Fitting an antibody to a DUF4303 protein from Erysipelothrix

The surface this antibody Fv covers is mostly helical, with a short loop at the end of the target chain, and it mixes charged and hydrophobic side chains. The target is a DUF4303 domain-containing protein from Erysipelothrix, possibly just one domain of it. However plausible they look, all structures and binding effects here are computed, not measured.

Target sequence: MVVSKRTAIANIKKETGLFLEENMKHFIIDNASMEFYAMAVDVNSQNGMLSISLNTDFDFKKKLLQYRIQSQNDQYNQNDAIERLKFTTNEWHYQAFASMCPLNEDLYEHYFSQNFETYLDIITACLIEFKDTEAYDMIPKCDCFSIFCKAEEEPHNISLNRIKRIEDKMVI

Starting antibody: VH: EVQLQQSGVELVRAGSSVKMSCKASGYIFKNHKINWVKQRPGQGLEWIGYNSPGEGDTAYNEKFKGKTTLTVDKSSSTAYMQLRSLTSEDSAVYFCARLEGFFYDDPRVYWGQGTTLTVSS VL: DIQMTQIPSSLSASLGDRVSISCRASQDDELYFNWYQQKPDGTIKLLIYFYDQLNSGVPSRFSGSGSGTDYSLTISNLEQEDIATYFCQQKDSLPATFGGGTKLEIK

Co-folded model of the target and the binder:
Amino acid sequence: MVVSKRTAIANIKKETGLFLEENMKHFIIDNASMEFYAMAVDVNSQNGMLSISLNTDFDFKKKLLQYRIQSQNDQYNQNDAIERLKFTTNEWHYQAFASMCPLNEDLYEHYFSQNFETYLDIITACLIEFKDTEAYDMIPKCDCFSIFCKAEEEPHNISLNRIKRIEDKMVI
Amino acid sequence: EVQLQQSGVELVRAGSSVKMSCKASGYIFKNHKINWVKQRPGQGLEWIGYNSPGEGDTAYNEKFKGKTTLTVDKSSSTAYMQLRSLTSEDSAVYFCARLEGFFYDDPRVYWGQGTTLTVSS
Amino acid sequence: DIQMTQIPSSLSASLGDRVSISCRASQDDELYFNWYQQKPDGTIKLLIYFYDQLNSGVPSRFSGSGSGTDYSLTISNLEQEDIATYFCQQKDSLPATFGGGTKLEIK
Repeated sequence: MVVSKRTAIANIKKETGLFLEENMKHFIIDNASMEFYAMAVDVNSQNGMLSISLNTDFDFKKKLLQYRIQSQNDQYNQNDAIERLKFTTNEWHYQAFASMCPLNEDLYEHYFSQNFETYLDIITACLIEFKDTEAYDMIPKCDCFSIFCKAEEEPHNISLNRIKRIEDKMVI
Repeated sequence: EVQLQQSGVELVRAGSSVKMSCKASGYIFKNHKINWVKQRPGQGLEWIGYNSPGEGDTAYNEKFKGKTTLTVDKSSSTAYMQLRSLTSEDSAVYFCARLEGFFYDDPRVYWGQGTTLTVSS
Repeated sequence: DIQMTQIPSSLSASLGDRVSISCRASQDDELYFNWYQQKPDGTIKLLIYFYDQLNSGVPSRFSGSGSGTDYSLTISNLEQEDIATYFCQQKDSLPATFGGGTKLEIK
């Protein structure tokens, strides 16, 4: 490979940062009257593609009501089922409204296809840095606002554990 | 230029308390954690914990949780570490430090010069 | 807590020598290992991060390697300025922990 792993990581950081800032500024300008409880970045393990999603409490409660009406049992009265639905990004109102690959296909395949957890860690670190940007401050957030990086079909507790683990590595 | 300026040498009696400072400059203080590290003479380094000035939270190594209190003053861009119930085991150099960048991508660690604490019986 | 066993505790070598310092973690796995240099005046500098990545401004004669629980720092072509104490560090879990240090002296 002509590009080193160090350079590939630097490129991921740069491209992901620009992607998050630019798309979030644009999205929030159009949606400033909303109040969001979560922002997620879904990561495709096959090609490293990033997709941004957000959701509001109003949209979540609407979705929950729909599932309760459709269900013939009380499963969506249980806290764990409610929590799973709340953080299933495929059910969100503003799902995958922007997507990009921060690293070209050949470099992703070479460095990260067999080391996907490291890729998730890098993207999670980018999200933590994004919290220091004006674009992040612009998001109308509820008190319990959550931001996380998520592999496809990953349980939410794994995503939460990752962001805490990465935040802990931002010590010296 | 990022700088962490620590308070001077401390000589204190066993059983008392001490509060040392770490004044930050050259960056936006509220945006970054300040870490604290202990180094006893001829010994390795021990991570104590961090202040998070913007979020107002702290984290502690469990070993130091009853010994230390970490605080910040945002108006003066200063982080503080208080040590209580001092013993000779607390005699050490204490550093504050700030990480910049990713742990995967060319991180920068900015260290204060250290504060030497000597606890006399 | 992850215990870091660093060997040797002191090392004496000649200019131009190749030296290695070993660090063993008490738990298998992750690669969040750093190496620090502390000069005699007390200043501390990050040399190696993520077990084998050379930090900017660090001479290429420094290198890191390892896997699992066993990691090493190698200094090739030892120079006078390399007189220092060297520490390994893990950040796989809190609390971050350091090795006991290796004091390097020139004969």

Residues are numbered sequentially along each chain, without an antibody numbering scheme. Each trial mutates the current lead and is compared with it. The first lead is the starting antibody, which has no reliable modelled pose, so its residues have no contacts to describe.

What does light-chain N55V, a polar-to-hydrophobic swap in CDR-L2, do? It scores level with the current lead and is dropped. The antibody still has no settled position.

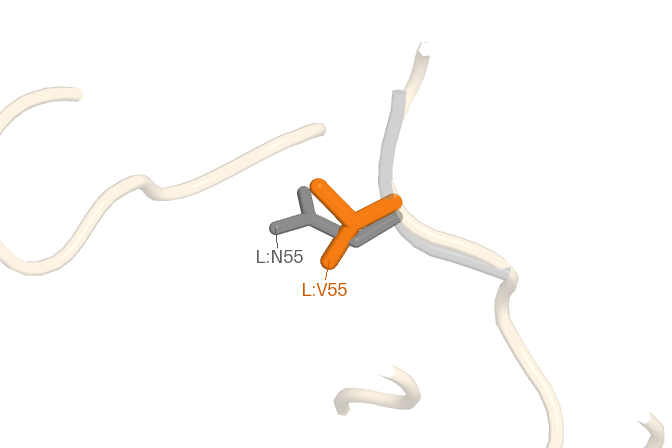
Light-chain N55V, with no target residue near enough to draw; close-ups show old side chains in gray, new ones in orange and target residues in blue. Each close-up shows one of several predicted models, with close polar atoms joined by dashes; the discussion ignores those that don't recur across predictions.

How about heavy-chain N31T in CDR-H1, L99N and D105V in CDR-H3, and light-chain Q53N in CDR-L2? The set scores below the current lead. With no dependable pose, contacts cannot say why.

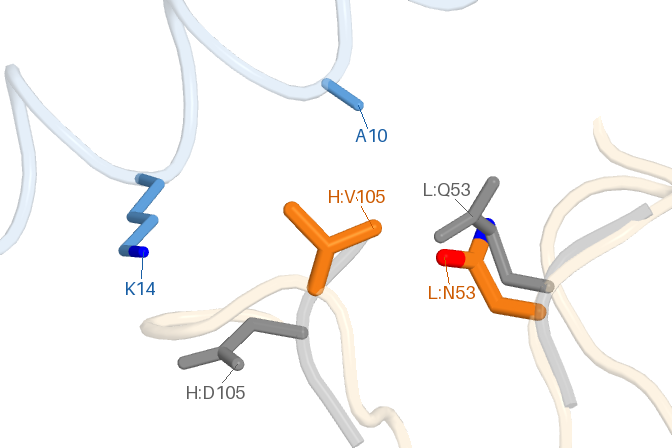
Heavy-chain D105V and light-chain Q53N with target Ala10 and Lys14.

Does adding a hydroxyl in CDR-H3, through heavy-chain F103Y, matter? The predicted effect is neutral, and the lead stays. The tyrosine finds no lasting partner on the target.

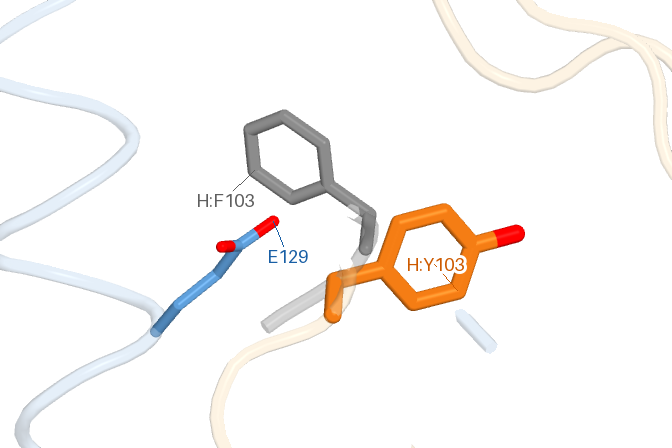
Heavy-chain F103Y with target Glu129.

What comes of heavy-chain F102I, D105S and V109I in CDR-H3, with light-chain S56K in CDR-L2? They score about even with the current lead and are not kept. Heavy-chain Ile109 rests against target Ile172 and heavy-chain Ile102 grazes target Glu129, while the new serine and lysine hold no consistent contact.

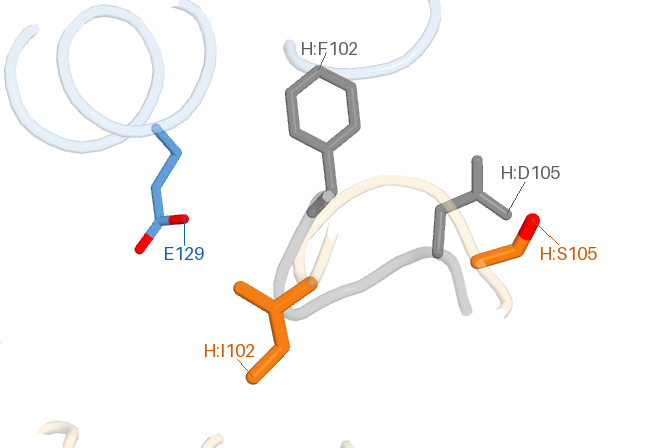
Heavy-chain F102I and D105S with target Glu129.

What if light-chain K91M removes a positive charge from CDR-L3? This is expected to hurt. Methionine has similar reach but lacks lysine's hydrogen-bonding amine, which may matter, though neither pose is certain enough to tell.

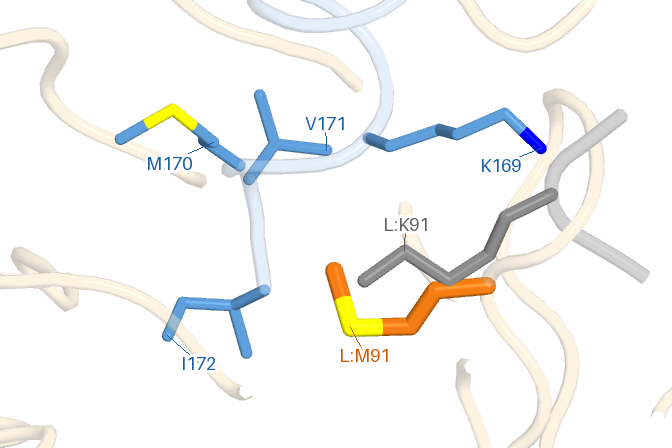
Light-chain K91M with target Lys169, Met170, Val171 and Ile172.

Where do heavy-chain Y50R in CDR-H2, Y104S and D106L in CDR-H3, and light-chain framework Y49R lead? The variant scores below the current lead and remains unplaced. Several aromatic rings go and the net charge turns more positive, but the effects cannot be separated.

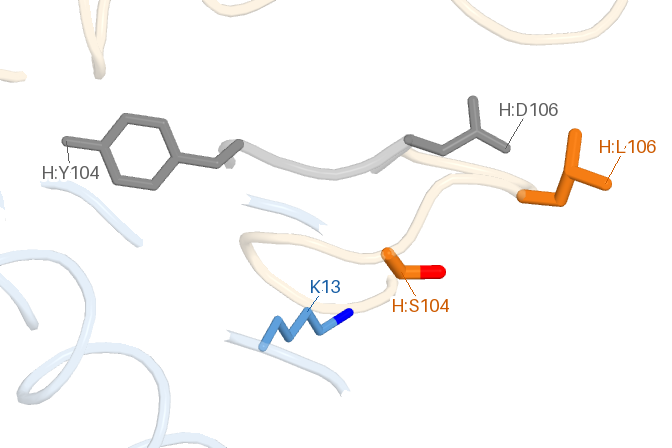
Heavy-chain Y104S and D106L with target Lys13.

What happens with heavy-chain N31T in CDR-H1, S52Q in CDR-H2, and F102N and F103P in CDR-H3? The variant scores far above the starting antibody and becomes the current lead, with a well-defined pose. Heavy-chain Asn102 lies against target Lys13 and Glu129, hydrogen bonding to the latter, and heavy-chain Pro103 meets target Lys169 and Met170. Heavy-chain Thr31 and Gln52 make no stable contact. A small polar residue plausibly suits this charged spot, and proline may stiffen the loop, but no mutation is tested alone.

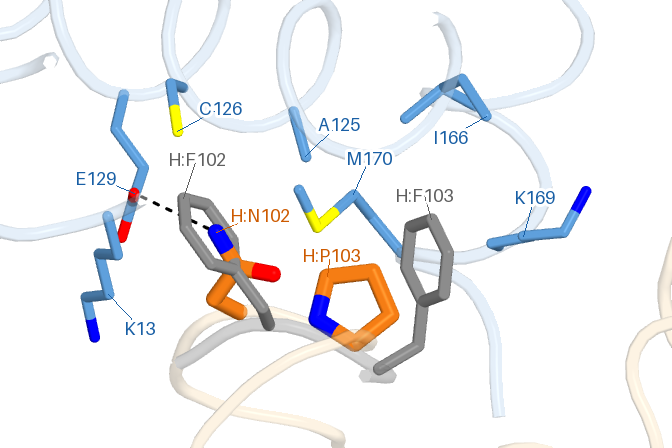
Heavy-chain F102N and F103P with target Lys13, Ala125, Glu129, Lys169 and Met170.

What is the effect of heavy-chain Y104F, where the tyrosine sits against target Asp121, Ile122, Ala125 and Ile166? It is expected to hurt badly, and the pose becomes uncertain. Only a hydroxyl is removed. That group may suit the polar edge near Asp121, but no hydrogen bond is modelled for it, so the contacts leave the size of the drop unexplained.

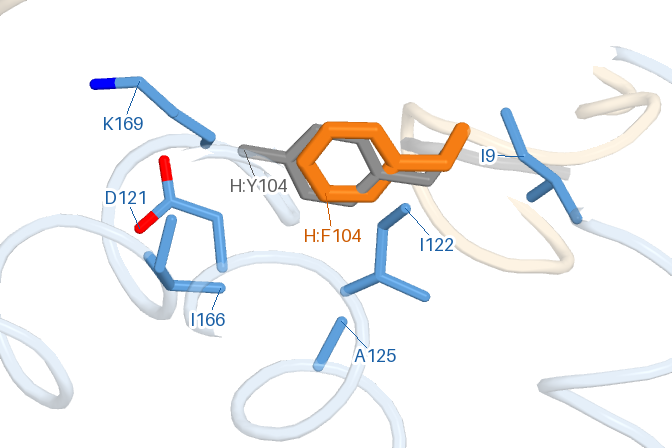
Heavy-chain Y104F with target Asp121, Ile122, Ala125 and Ile166.

What about heavy-chain Y50Q and P103S with light-chain E30Y and D92W? Heavy-chain Tyr50 touches target Val171, and Pro103 touches target Lys169 and Met170. Light-chain Glu30 brushes target Asn115, and Asp92 forms a salt bridge with target Lys169. The variant scores far below the current lead. No trustworthy pose remains, perhaps because hydrophobic packing and a charge pair are given up together.

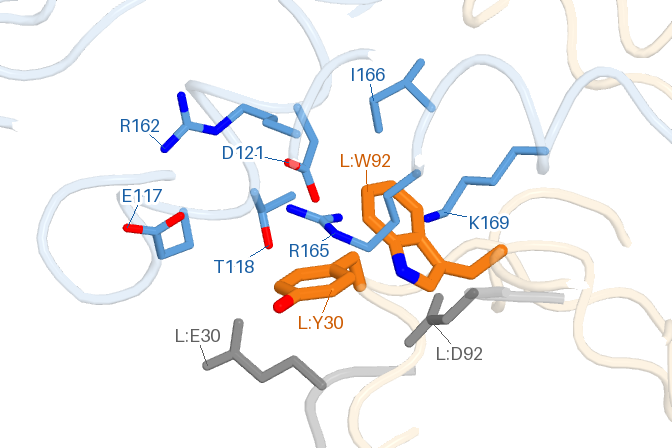
Light-chain D92W and E30Y with target Glu117, Thr118, Arg165 and Lys169.

What does heavy-chain F29K do in CDR-H1, where the phenylalanine has no steady hold on the target? It scores far above the current lead and is carried forward. The new lysine lies against target Asp132. Its neighbour, heavy-chain Lys30, gains a salt bridge to target Asp137, a hydrogen bond to the backbone of target Lys131, and another from its own backbone to Asp132. Heavy-chain Trp47 lets go of target Val171, and light-chain Phe50 of target Thr118. Position 29 usually points into the antibody, so the mutation may reshape the loop as well as bring positive charge to an acidic patch.

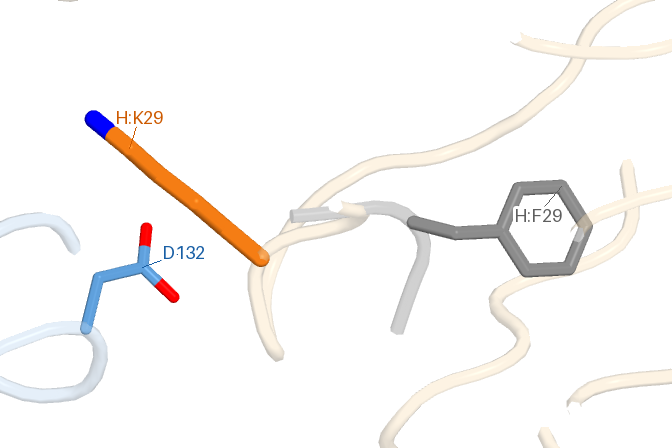
Heavy-chain F29K with target Asp132.

How do heavy-chain L99N and P107W fare in CDR-H3, where the leucine contacts target Met170 and the proline has no regular partner? The pair is expected to help and joins the current lead. Heavy-chain Asn99 hydrogen bonds to the backbone of Met170, while Trp107 covers target Met170 and Val171. Elsewhere, heavy-chain Pro103 reaches target Ala125, heavy-chain Asp106 pairs with target Lys13, and light-chain Asn34 bonds to the backbone of target Ile172. Heavy-chain Asn35 loses target Val171, and light-chain Leu54 loses its backbone bond to target Arg6. The tryptophan may take over the hydrophobic work while asparagine satisfies the backbone. Credit stays with the pair, since L99N also appears in an earlier losing set.

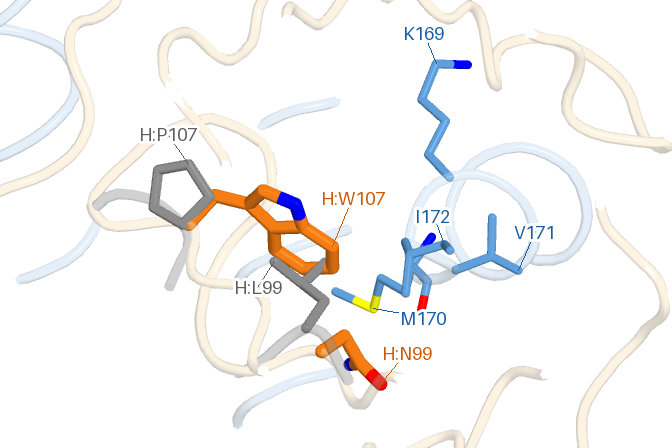
Heavy-chain L99N and P107W with target Lys169, Met170, Val171 and Ile172.

What follows from heavy-chain N35F, P103I, Y104K and D105L? Asn35 touches target Ile172, Pro103 target Ala125 and Met170, and Tyr104 target Asp121, Ile122 and Ala125. Asp105 lies against target Ala10 and Lys13, holding the lysine by a salt bridge and a backbone hydrogen bond. The set scores far below the current lead, and its pose is unresolved. Losing the charge pair and putting lysine on a largely hydrophobic patch are possible causes, neither isolated.

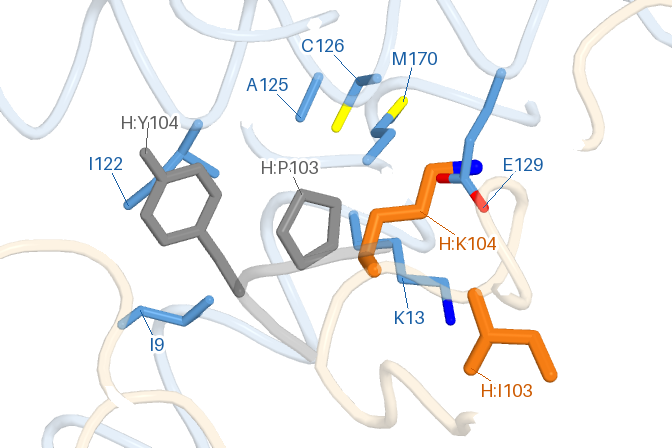
Heavy-chain Y104K and P103I with target Lys13, Ile122, Ala125 and Met170.

And heavy-chain Y104L alone, replacing the ring that spans target Asp121, Ile122 and Ala125? It is expected to hurt and is set aside. Leucine keeps only Ile122. Heavy-chain Pro103 trades target Ala125 for Lys169, heavy-chain Asn102 loses packing on target Glu129, and heavy-chain Lys33 on target Val171, although light-chain Glu30 gains a salt bridge to Lys169. Since phenylalanine also falls short, tyrosine's full length and polar tip seem to matter beyond hydrophobicity.

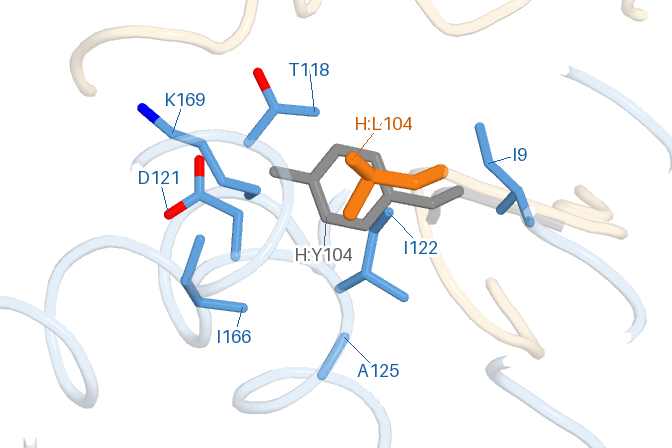
Heavy-chain Y104L with target Asp121, Ile122, Ala125 and Ile166.

What results from heavy-chain A97P, N99K and D106H with light-chain Q53Y? Heavy-chain Ala97 just reaches target Ile172, Asn99 bonds to the backbone of target Met170, and Asp106 pairs with target Lys13. Light-chain Gln53 lies against target Arg6 and hydrogen bonds to it. The variant scores far below the current lead and cannot be placed reliably. Disrupted polar pairings or a backbone strained by proline could be responsible.

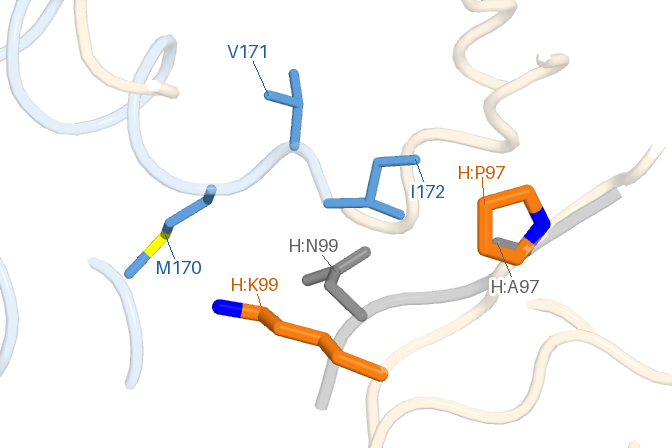
Heavy-chain N99K and A97P with target Met170, Val171 and Ile172.

The best design overall carries heavy-chain F29K, N31T, S52Q, L99N, F102N, F103P and P107W, with the light chain unchanged. It scores far above the start and has a confidently predicted interface.

Final antibody: VH: EVQLQQSGVELVRAGSSVKMSCKASGYIKKTHKINWVKQRPGQGLEWIGYNQPGEGDTAYNEKFKGKTTLTVDKSSSTAYMQLRSLTSEDSAVYFCARNEGNPYDDWRVYWGQGTTLTVSS VL: DIQMTQIPSSLSASLGDRVSISCRASQDDELYFNWYQQKPDGTIKLLIYFYDQLNSGVPSRFSGSGSGTDYSLTISNLEQEDIATYFCQQKDSLPATFGGGTKLEIK

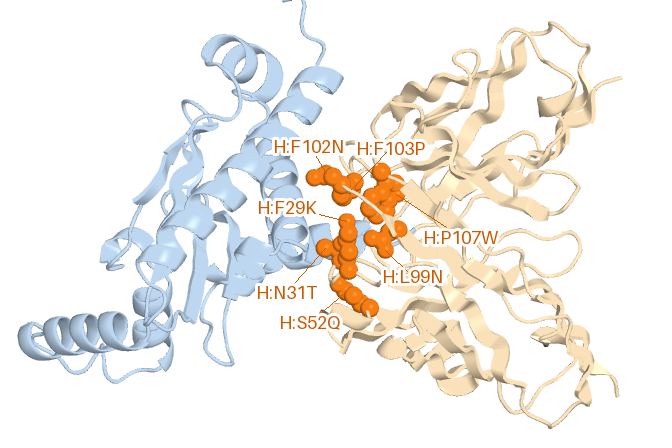
The final complex, with the target pale blue, the antibody pale orange and side chains that differ from the start as orange spheres.

What does this target want from a binder? The predictions favor enclosing its tail, Lys169 to Ile172. Heavy-chain Tyr50, Trp107, Val109, Trp47 and Trp111 supply hydrophobic surface there. Heavy-chain Asn99 and light-chain Asn34, Tyr36 and Lys91 hydrogen bond to its backbone, and light-chain Asp92 pairs with Lys169.

On the helices, they favor heavy-chain Tyr104 over target Ile122 and Ala125, compact Pro103 beside it, and polar Asn102 at target Glu129. Heavy-chain Asp105 and Asp106 offer negative charge to target Lys13, and light-chain Gln53 hydrogen bonds to target Arg6. Around target Asp132 and Asp137, the favored arrangement is heavy-chain Lys29 and Lys30 with a hydrogen-bonding Thr31.

The clearest things to avoid are replacing heavy-chain Tyr104, even with phenylalanine, and swapping light-chain Lys91 for methionine. Removing the aspartates that face target lysines also looks unfavorable, though that evidence comes only from combined mutations.